Student: Which surface of the target does this minibinder cover?

Tutor: A mostly helical face of an extensin-like C-terminal domain-containing protein from Sphingomonadales, where aromatic and small nonpolar side chains lie among amides and arginines. None of these binders has been made or tested, so structures and outcomes alike are computed.

Student: Here is the target: MPDKQFAPGCGLVGTVKLLDIGVPTTNLGAVRCGEARAYAFWARNAVAPAAYQILGSELAKIESMGSYSCRNTVGTSGPVRLSGHATANAIDIGGFVLKDGRRITVLNDWASADPALRQFWDVIRRSACRRFGTVLTPDYNAAHRNHLHLEDDKAGFCR

And the 87-residue starting binder, our first baseline: QRLGDLVSVEALPDLFTALEEAVLEAAPGEKVVIPVPGVELPSFSVLDDFFRNPPAAEPHVRELILRKKAKGRRFRFDKKKKRLVIA

Here is the predicted structure of the unmutated complex.
């Protein structure tokens, strides 16, 4: 059983075969410990079970659009007060791939009328809002039409 | 039989979270009580059997239960109070 690699220092290290129900996440760089913990719990306890129970297929992978963005772009000093991406405290999720081959994306499927997809989005969004301080979706604005923004802060903002 | 047939799918993330937290954070010998809302009798009896002998088709549930067994803990459903007890 592999350890949870993106969260080795957060108490999830060791023989965590029972905790390694996780799904590979593509394009995921450095992530702060608290963000990594919140993300791991969301992926294992909401996304994977919801995919299996609601969509009828095991989750094969989660497609991230990145966790780090502004540190290299802003440059030189004190990015701690920038967006969660500047400190690797946010993850953008673009979609999900199921083992049966279906690919479910925020861009194409967030507004789907399919009842199973509606239920899937509702379940994982509610869980994200309980785990992350800031959750932004396509319902928030057009800049988020193609991803979910998940940030480990204390804002209590779920849009 | 899938867990989503026994427990409301809307409740599953909270149930799995509580299970994982109990596995990770409970002290040795600590009794952890998890409410399981939305489950009617006799579904608690079926759910109790499910957690004692999880089907292979529920890999997430099976993994959590195996972790509990590896740590010497046991699942028990209190049908009267409609809650899961982990000791």
């Amino acid at each position: 059983m592999p350890d949870k690699q993106f969260a080795p220092g957060c108490g999830l290290v060791g023989t965590v075969k029972l905790l390694d129900i996780g799904v590979p996440t593509t394009n995921l760089g450095a992530v702060r410990c608290g963000e990594a913990r919140a993300y791991a719990f969301w992926a294992r306890n909401a996304v994977a079970p919801a995919a299996y129970q609601i969509l009828g297929s095991e989750l094969a992978k989660i497609e991230s659009m990145g966790s780090y963005s502004c540190r290299n772009t802003v440059g030189t000093s004190g990015p701690v007060r920038l967006s969660g991406h500047a400190t690797a405290n946010a993850i953008d999720i673009g979609g999900f791939v199921l083992k049966d081959g279906r690919r479910i994306t925020v861009l194409n499927d967030w507004a789907s009328a399919d009842p199973a997809l509606r239920q899937f989005w509702d379940v994982i969004r509610r869980s994200a809002c309980r785990r992350f301080g800031t959750v932004l979706t396509p319902d928030y604005n057009a800049a988020h039409r193609n991803h979910l923004h998940l940030e480990d802060d204390k804002a209590g903002f779920c849009r | 039989q899938r867990l989503g047939d026994l427990v409301s799918v809307e409740a599953l993330p909270d149930l799995f979270t509580a299970l994982e937290e109990a596995v990770l954070e409970a002290a040795p010998g600590e009794k952890v009580v998890i409410p399981v809302p939305g489950v009617e009798l006799p579904s608690f009896s079926v759910l109790d059997d499910f957690f004692r002998n999880p089907p292979a088709a529920e890999p997430h549930v099976r993994e959590l239960i195996l972790r509990k067994k590896a740590k010497g803990r046991r699942f028990r459903f209190d049908k009267k109070k409609k809650r899961l007890v982990i000791a």

Binder R2 lies against target Y52 and hydrogen-bonds to its backbone, while binder L24 rests on target F41. Is R2W+L24A an upgrade?

Tutor: No, a large predicted downgrade, with no reliable pose. Alanine probably covers F41 poorly, and tryptophan may not replace arginine's hydrogen bond, but their effects can't be separated.

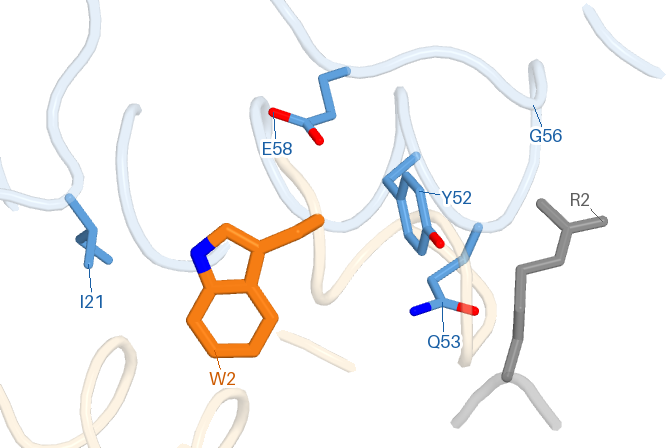
R2W overlaid on the baseline pose near target Y52 and Q53, with the old side chain gray, the new one orange and target residues blue. Here and below, any dashes link polar atoms that lie close in one sampled model; only those that persist from model to model count as bonds in the text.

Student: Binder E20 touches target F41, forms a salt bridge with R44 and hydrogen-bonds to N45. Binder R67 grazes target D20 and I21. Is E20R+R67T expected to increase affinity?

Tutor: No, a steep decrease is expected, and the binder's placement becomes uncertain. A plausible cause is that the new arginine would repel target R44.

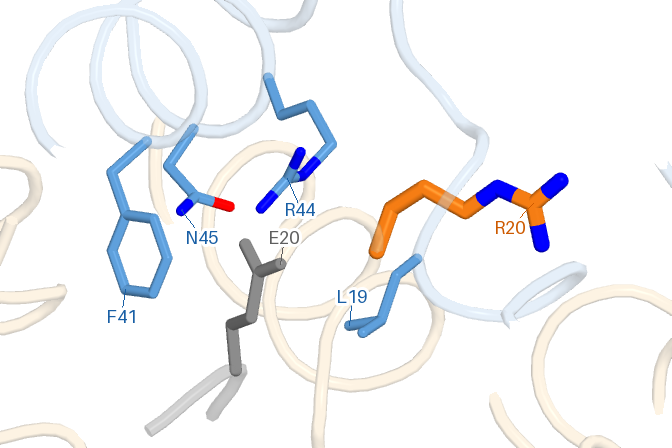
E20R overlaid on the baseline pose near target F41, R44 and N45.

Student: Binder T17 brushes target F41, N45 and R131, and binder L66 has no stable contact. Does T17Q+L66F improve complementarity?

Tutor: No, predicted binding worsens. Without a trustworthy pose, and with so little contact to lose, the cause is unclear.

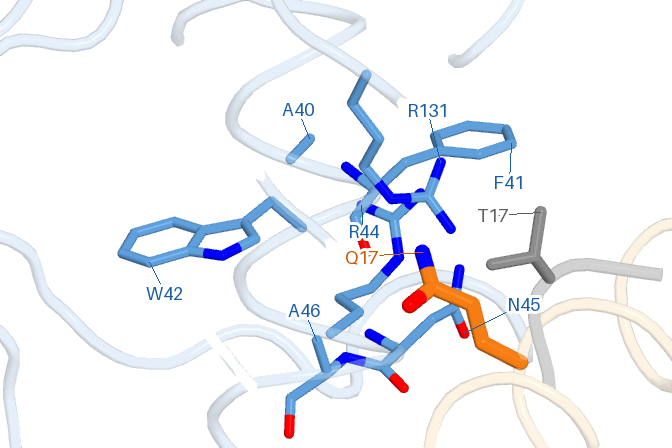
T17Q overlaid on the baseline pose near target F41, N45 and R131.

Student: Binder P13 sits against target A46 and V123. Would P13T+E20Y, which also replaces the glutamate paired with target R44, tighten or loosen the grip?

Tutor: Loosen it greatly, by prediction, leaving no clear pose. Tyrosine cannot form that salt bridge, and threonine's hydroxyl may suit the nonpolar patch poorly.

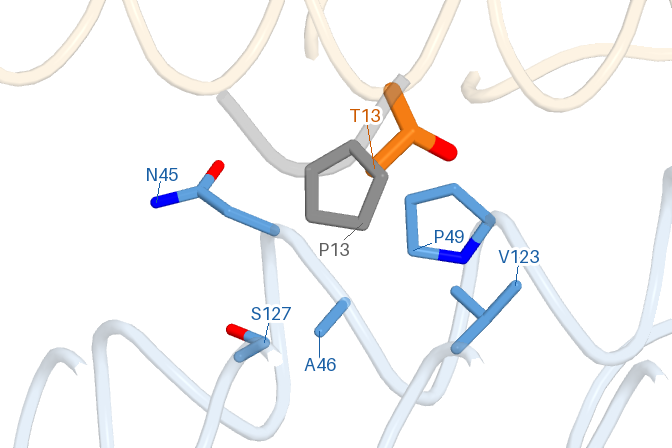
P13T overlaid on the baseline pose near target A46 and V123.

Student: Binder E58 leans on target Y52 and hydrogen-bonds to Q53. What's E20W+E58I, changing both it and the partner of target R44, likely to do to binding?

Tutor: Likely diminish it sharply, and no pose is convincing. Both positions lose their charge, and isoleucine's side chain cannot hydrogen-bond. The repeated losses suggest position 20 needs its acid, though it never changes alone.

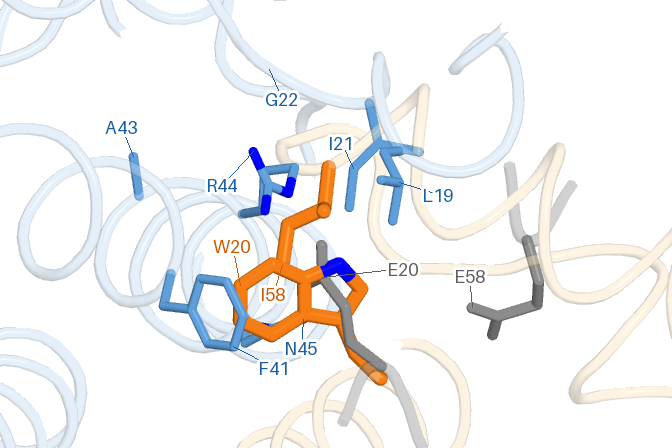
E20W and E58I overlaid on the baseline pose, with target F41, R44 and N45.

Student: Binder F16 lies across target N45 and P49, R2 meets target Y52, and L66 has no regular partner. Does R2D+F16I+L66Q do anything to binding at all?

Tutor: Yes, it weakens predicted binding greatly, and the pose is unresolved. Isoleucine lacks the flat ring that covers target P49, and aspartate has much less reach than arginine. Either could matter.

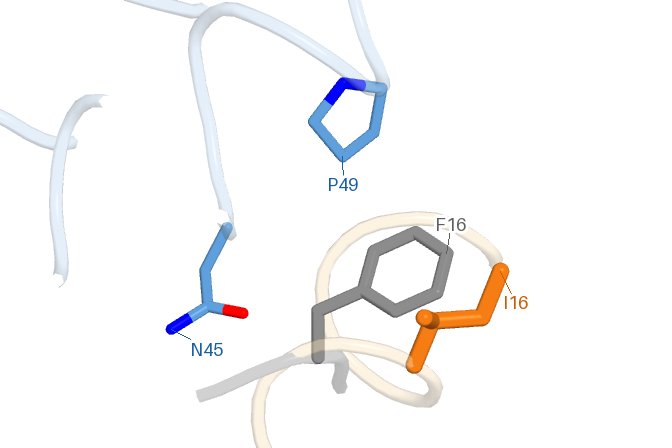
F16I overlaid on the baseline pose near target N45 and P49.

Student: Is R2N+A70K an upgrade? Binder R2 has its contact with target Y52, while binder A70 has no steady one.

Tutor: No, a predicted downgrade, without a dependable pose. Tryptophan, aspartate and asparagine at position 2 all appear in losing designs, so arginine's long, flexible hydrogen-bond donor may suit this spot. Other substitutions accompany each, though.

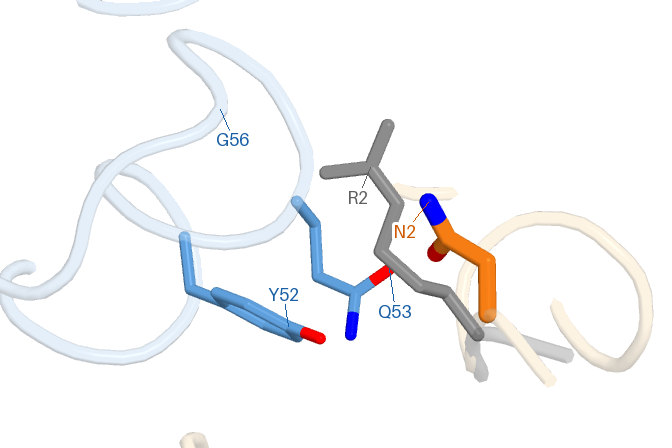
R2N near target Y52, Q53 and G56.

Student: On the binder's first helix, L12 touches target Q53, D14 forms a salt bridge with R130, and F16 covers N45 and P49. Is L12N+D14W+F16Q expected to increase affinity?

Tutor: No, a large decrease is expected, with no credible placement. Giving up nonpolar packing and a charge pair together probably strips too much from this helix.

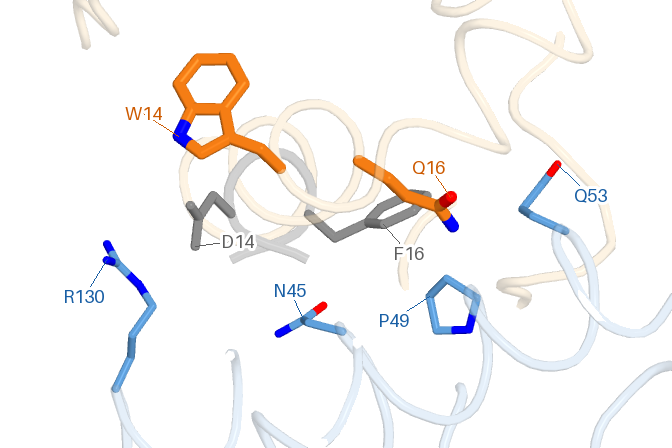
D14W and F16Q overlaid on the baseline pose near target N45, P49 and R130.

Student: Binder E58 contacts target Y52 and Q53, whereas L64 and L66 make no lasting contact. Does E58M+L64Q+L66M improve complementarity?

Tutor: No, modelled binding worsens and the pose is uncertain. Methionine is a poor hydrogen-bond partner for target Q53, though the leucine substitutions might also disturb the binder's third helix.

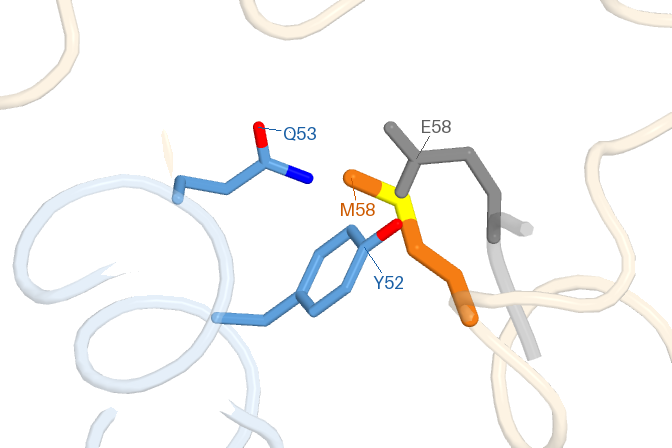
E58M overlaid on the baseline pose near target Y52 and Q53.

Student: Binder L3 only skims target Q53, to which binder E58 hydrogen-bonds. Would L3M+E58I tighten or loosen the grip?

Tutor: Loosen it, according to the prediction, which settles on no pose. This again fits a need for hydrogen bonding at position 58, although L3M may contribute.

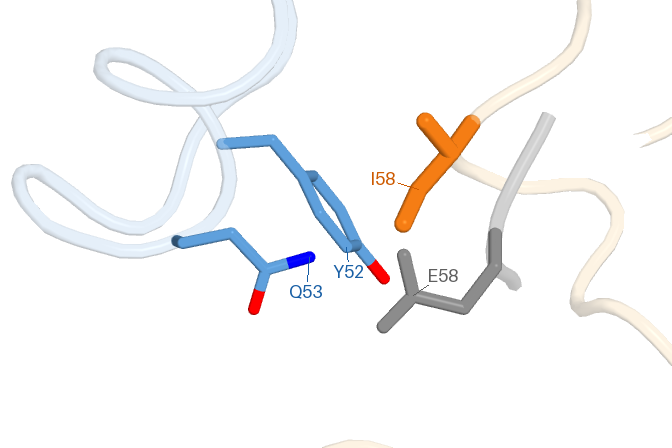
E58I overlaid on the baseline pose near target Y52 and Q53.

Student: Binder D14 pairs with target R130, and binder T17 lightly touches target F41, N45 and R131. What's D14A+T17I likely to do to binding?

Tutor: Likely diminish it greatly, with no reliable placement. Both substitutions remove polar groups near target arginines, which presumably leaves those charges poorly partnered.

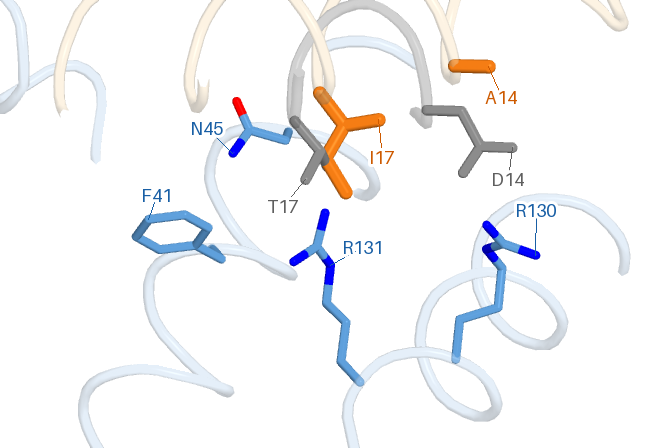
T17I and D14A overlaid on the baseline pose near target F41, N45, R130 and R131.

Student: Binder P13 rests on target A46 and V123, and binder E58 meets target Y52 and Q53. Does P13V+E58H do anything to binding at all?

Tutor: Yes, it greatly strengthens predicted binding, and this becomes the baseline. Binder V13 touches target A46, while H58 keeps the hydrogen bond to Q53 and fits against P49, Y52 and Q53. Histidine offers a ring and hydrogen bonding together, unlike isoleucine or methionine. Valine is nonpolar, unlike threonine, and usually suits a helix better than proline. Either may drive the gain.

The pose also shifts. Binder V9 gains target A50 and V123, but binder E10 loses its hydrogen bond to target Q119 and nears the like-charged D122. Binder A57 loses its backbone bond to target Y52, and binder H60 leaves target P49.

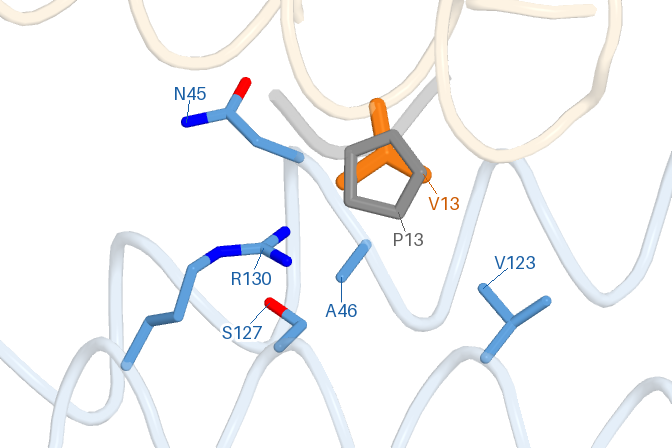
P13V near target A46, V123 and S127.

Student: In this baseline, binder E21 touches target F41 and forms a salt bridge with R131. Binder V23 has no steady contact. Is E21Q+V23L an upgrade?

Tutor: Yes, a predicted upgrade, and both carry forward. Binder Q21 hydrogen-bonds to target R37, binder T17 gains a hydrogen bond to target R131, and L23 still has no stable partner. The new bonds may outweigh the lost salt bridge, or leucine may steady the helix.

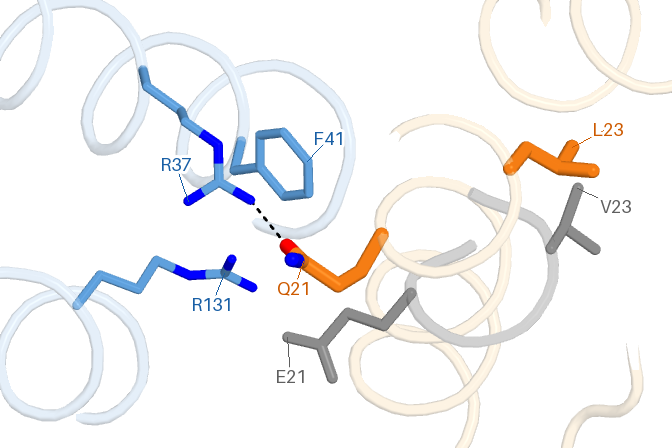
E21Q and V23L, with target R37, F41 and R131.

Student: Neither binder L3 nor L64 now touches the target consistently. Is L3F+L64I expected to increase affinity?

Tutor: No, a large decrease is expected. The binder takes a different pose, with F3 against target L12 and I64 still making no steady contact. The contacts don't explain the move.

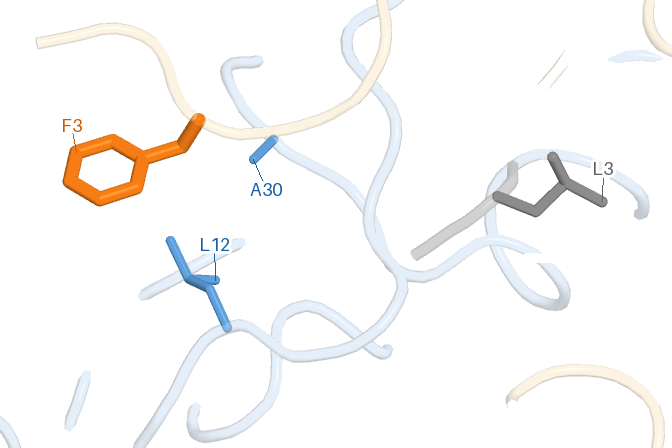
L3F, with the old binder overlaid on the new pose, near target L12 and A30.

Student: Binder V9 nestles among target A50, I54 and V123, L24 covers target F41, and K79 has no regular partner. Does V9S+L24K+K79E improve complementarity?

Tutor: No, predicted binding worsens greatly, and no pose is trustworthy. Serine and lysine bring polar groups to nonpolar patches at opposite ends of the first helix, probably loosening its hold.

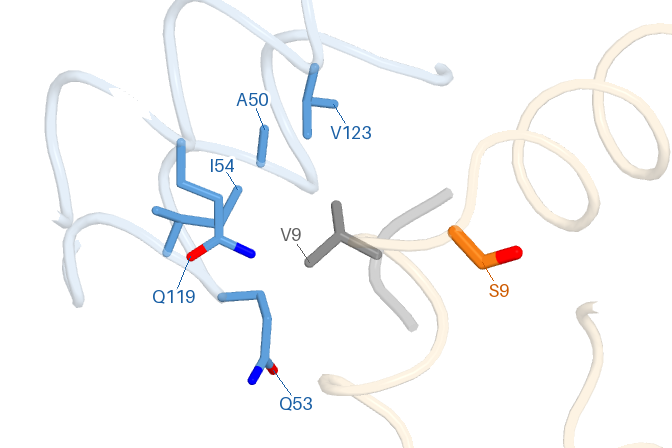
V9S near target A50, I54 and V123.

Student: Binder G4 just grazes target Q53, and binder H60 now lies against target R44 and hydrogen-bonds to it. Would G4L+H60Q tighten or loosen the grip?

Tutor: Loosen it considerably in the model, leaving the placement unclear. Glutamine lacks a ring to lay against arginine, and leucine may restrict a loop that needs glycine's flexibility.

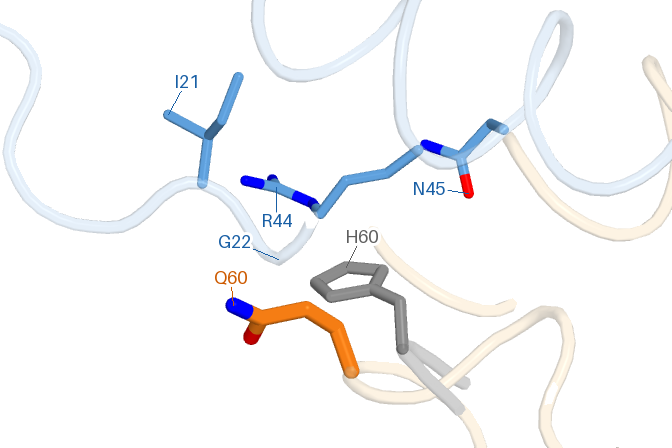
H60Q near target R44 and N45.

Student: Binder L3 in the opening loop, and D48 and R52 on the second helix, all lack steady target contacts. What's L3F+D48E+R52K likely to do to binding?

Tutor: Likely enhance it, and all three are kept. Binder F3 lies against target Q53 and bonds to it through the backbone. Binder Q1 and R2 gain hydrogen bonds to that residue too, while E48 and K52 make no stable contact. The loop seems to settle around target Q53. Yet L3F with L64I fares badly, so any benefit of phenylalanine appears to depend on its companions.

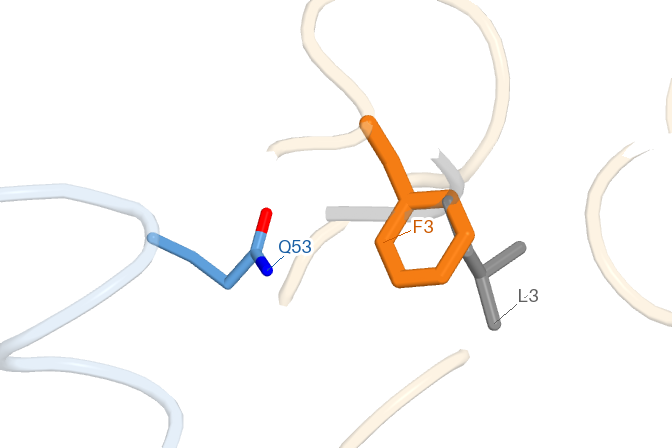
L3F, with the old binder overlaid on the new pose, near target Q53.

Student: Which design is best overall?

Tutor: That last one, combining L3F+P13V+E21Q+V23L+D48E+R52K+E58H. It has a confidently modelled interface and is predicted to bind far better than the start.

Its sequence is: QRFGDLVSVEALVDLFTALEQALLEAAPGEKVVIPVPGVELPSFSVLEDFFKNPPAAHPHVRELILRKKAKGRRFRFDKKKKRLVIA

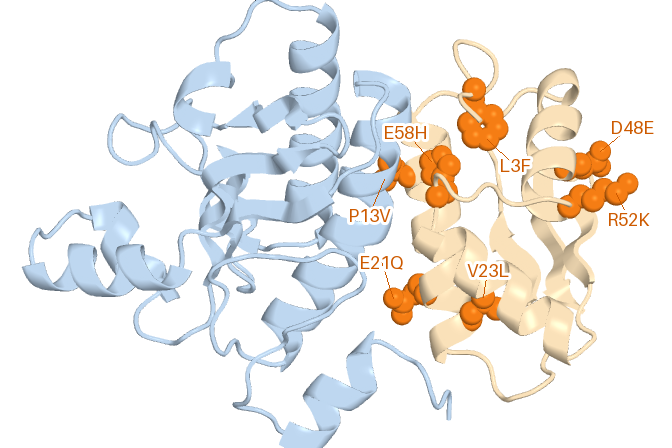
The whole final complex, with the target pale blue, the binder pale orange and side chains that differ from the start as orange spheres.

Student: So what does this target want from a binder?

Tutor: The predictions favor a first helix that matches nonpolar patches with nonpolar side chains: binder V9 at target A50, I54 and V123, V13 at A46, F16 over N45 and P49, and L24 on F41. Binder L12 adds contact with target Q53.

They also favor acidic or polar partners for the target's arginines: binder E20 for R44, D14 for R130, E10 for R126 and T17 for R131. Histidines supply both a ring and a hydrogen bond, with binder H58 at target Y52 and Q53 and H60 at R44. The binder's opening loop, including R2 and F3, hugs target Y52 and Q53.

They disfavor losing the acids at binder positions 14 and 20, shrinking or adding polarity to the nonpolar anchors, and placing a purely nonpolar side chain at 58. Since every design changes several residues at once, these preferences remain inferences.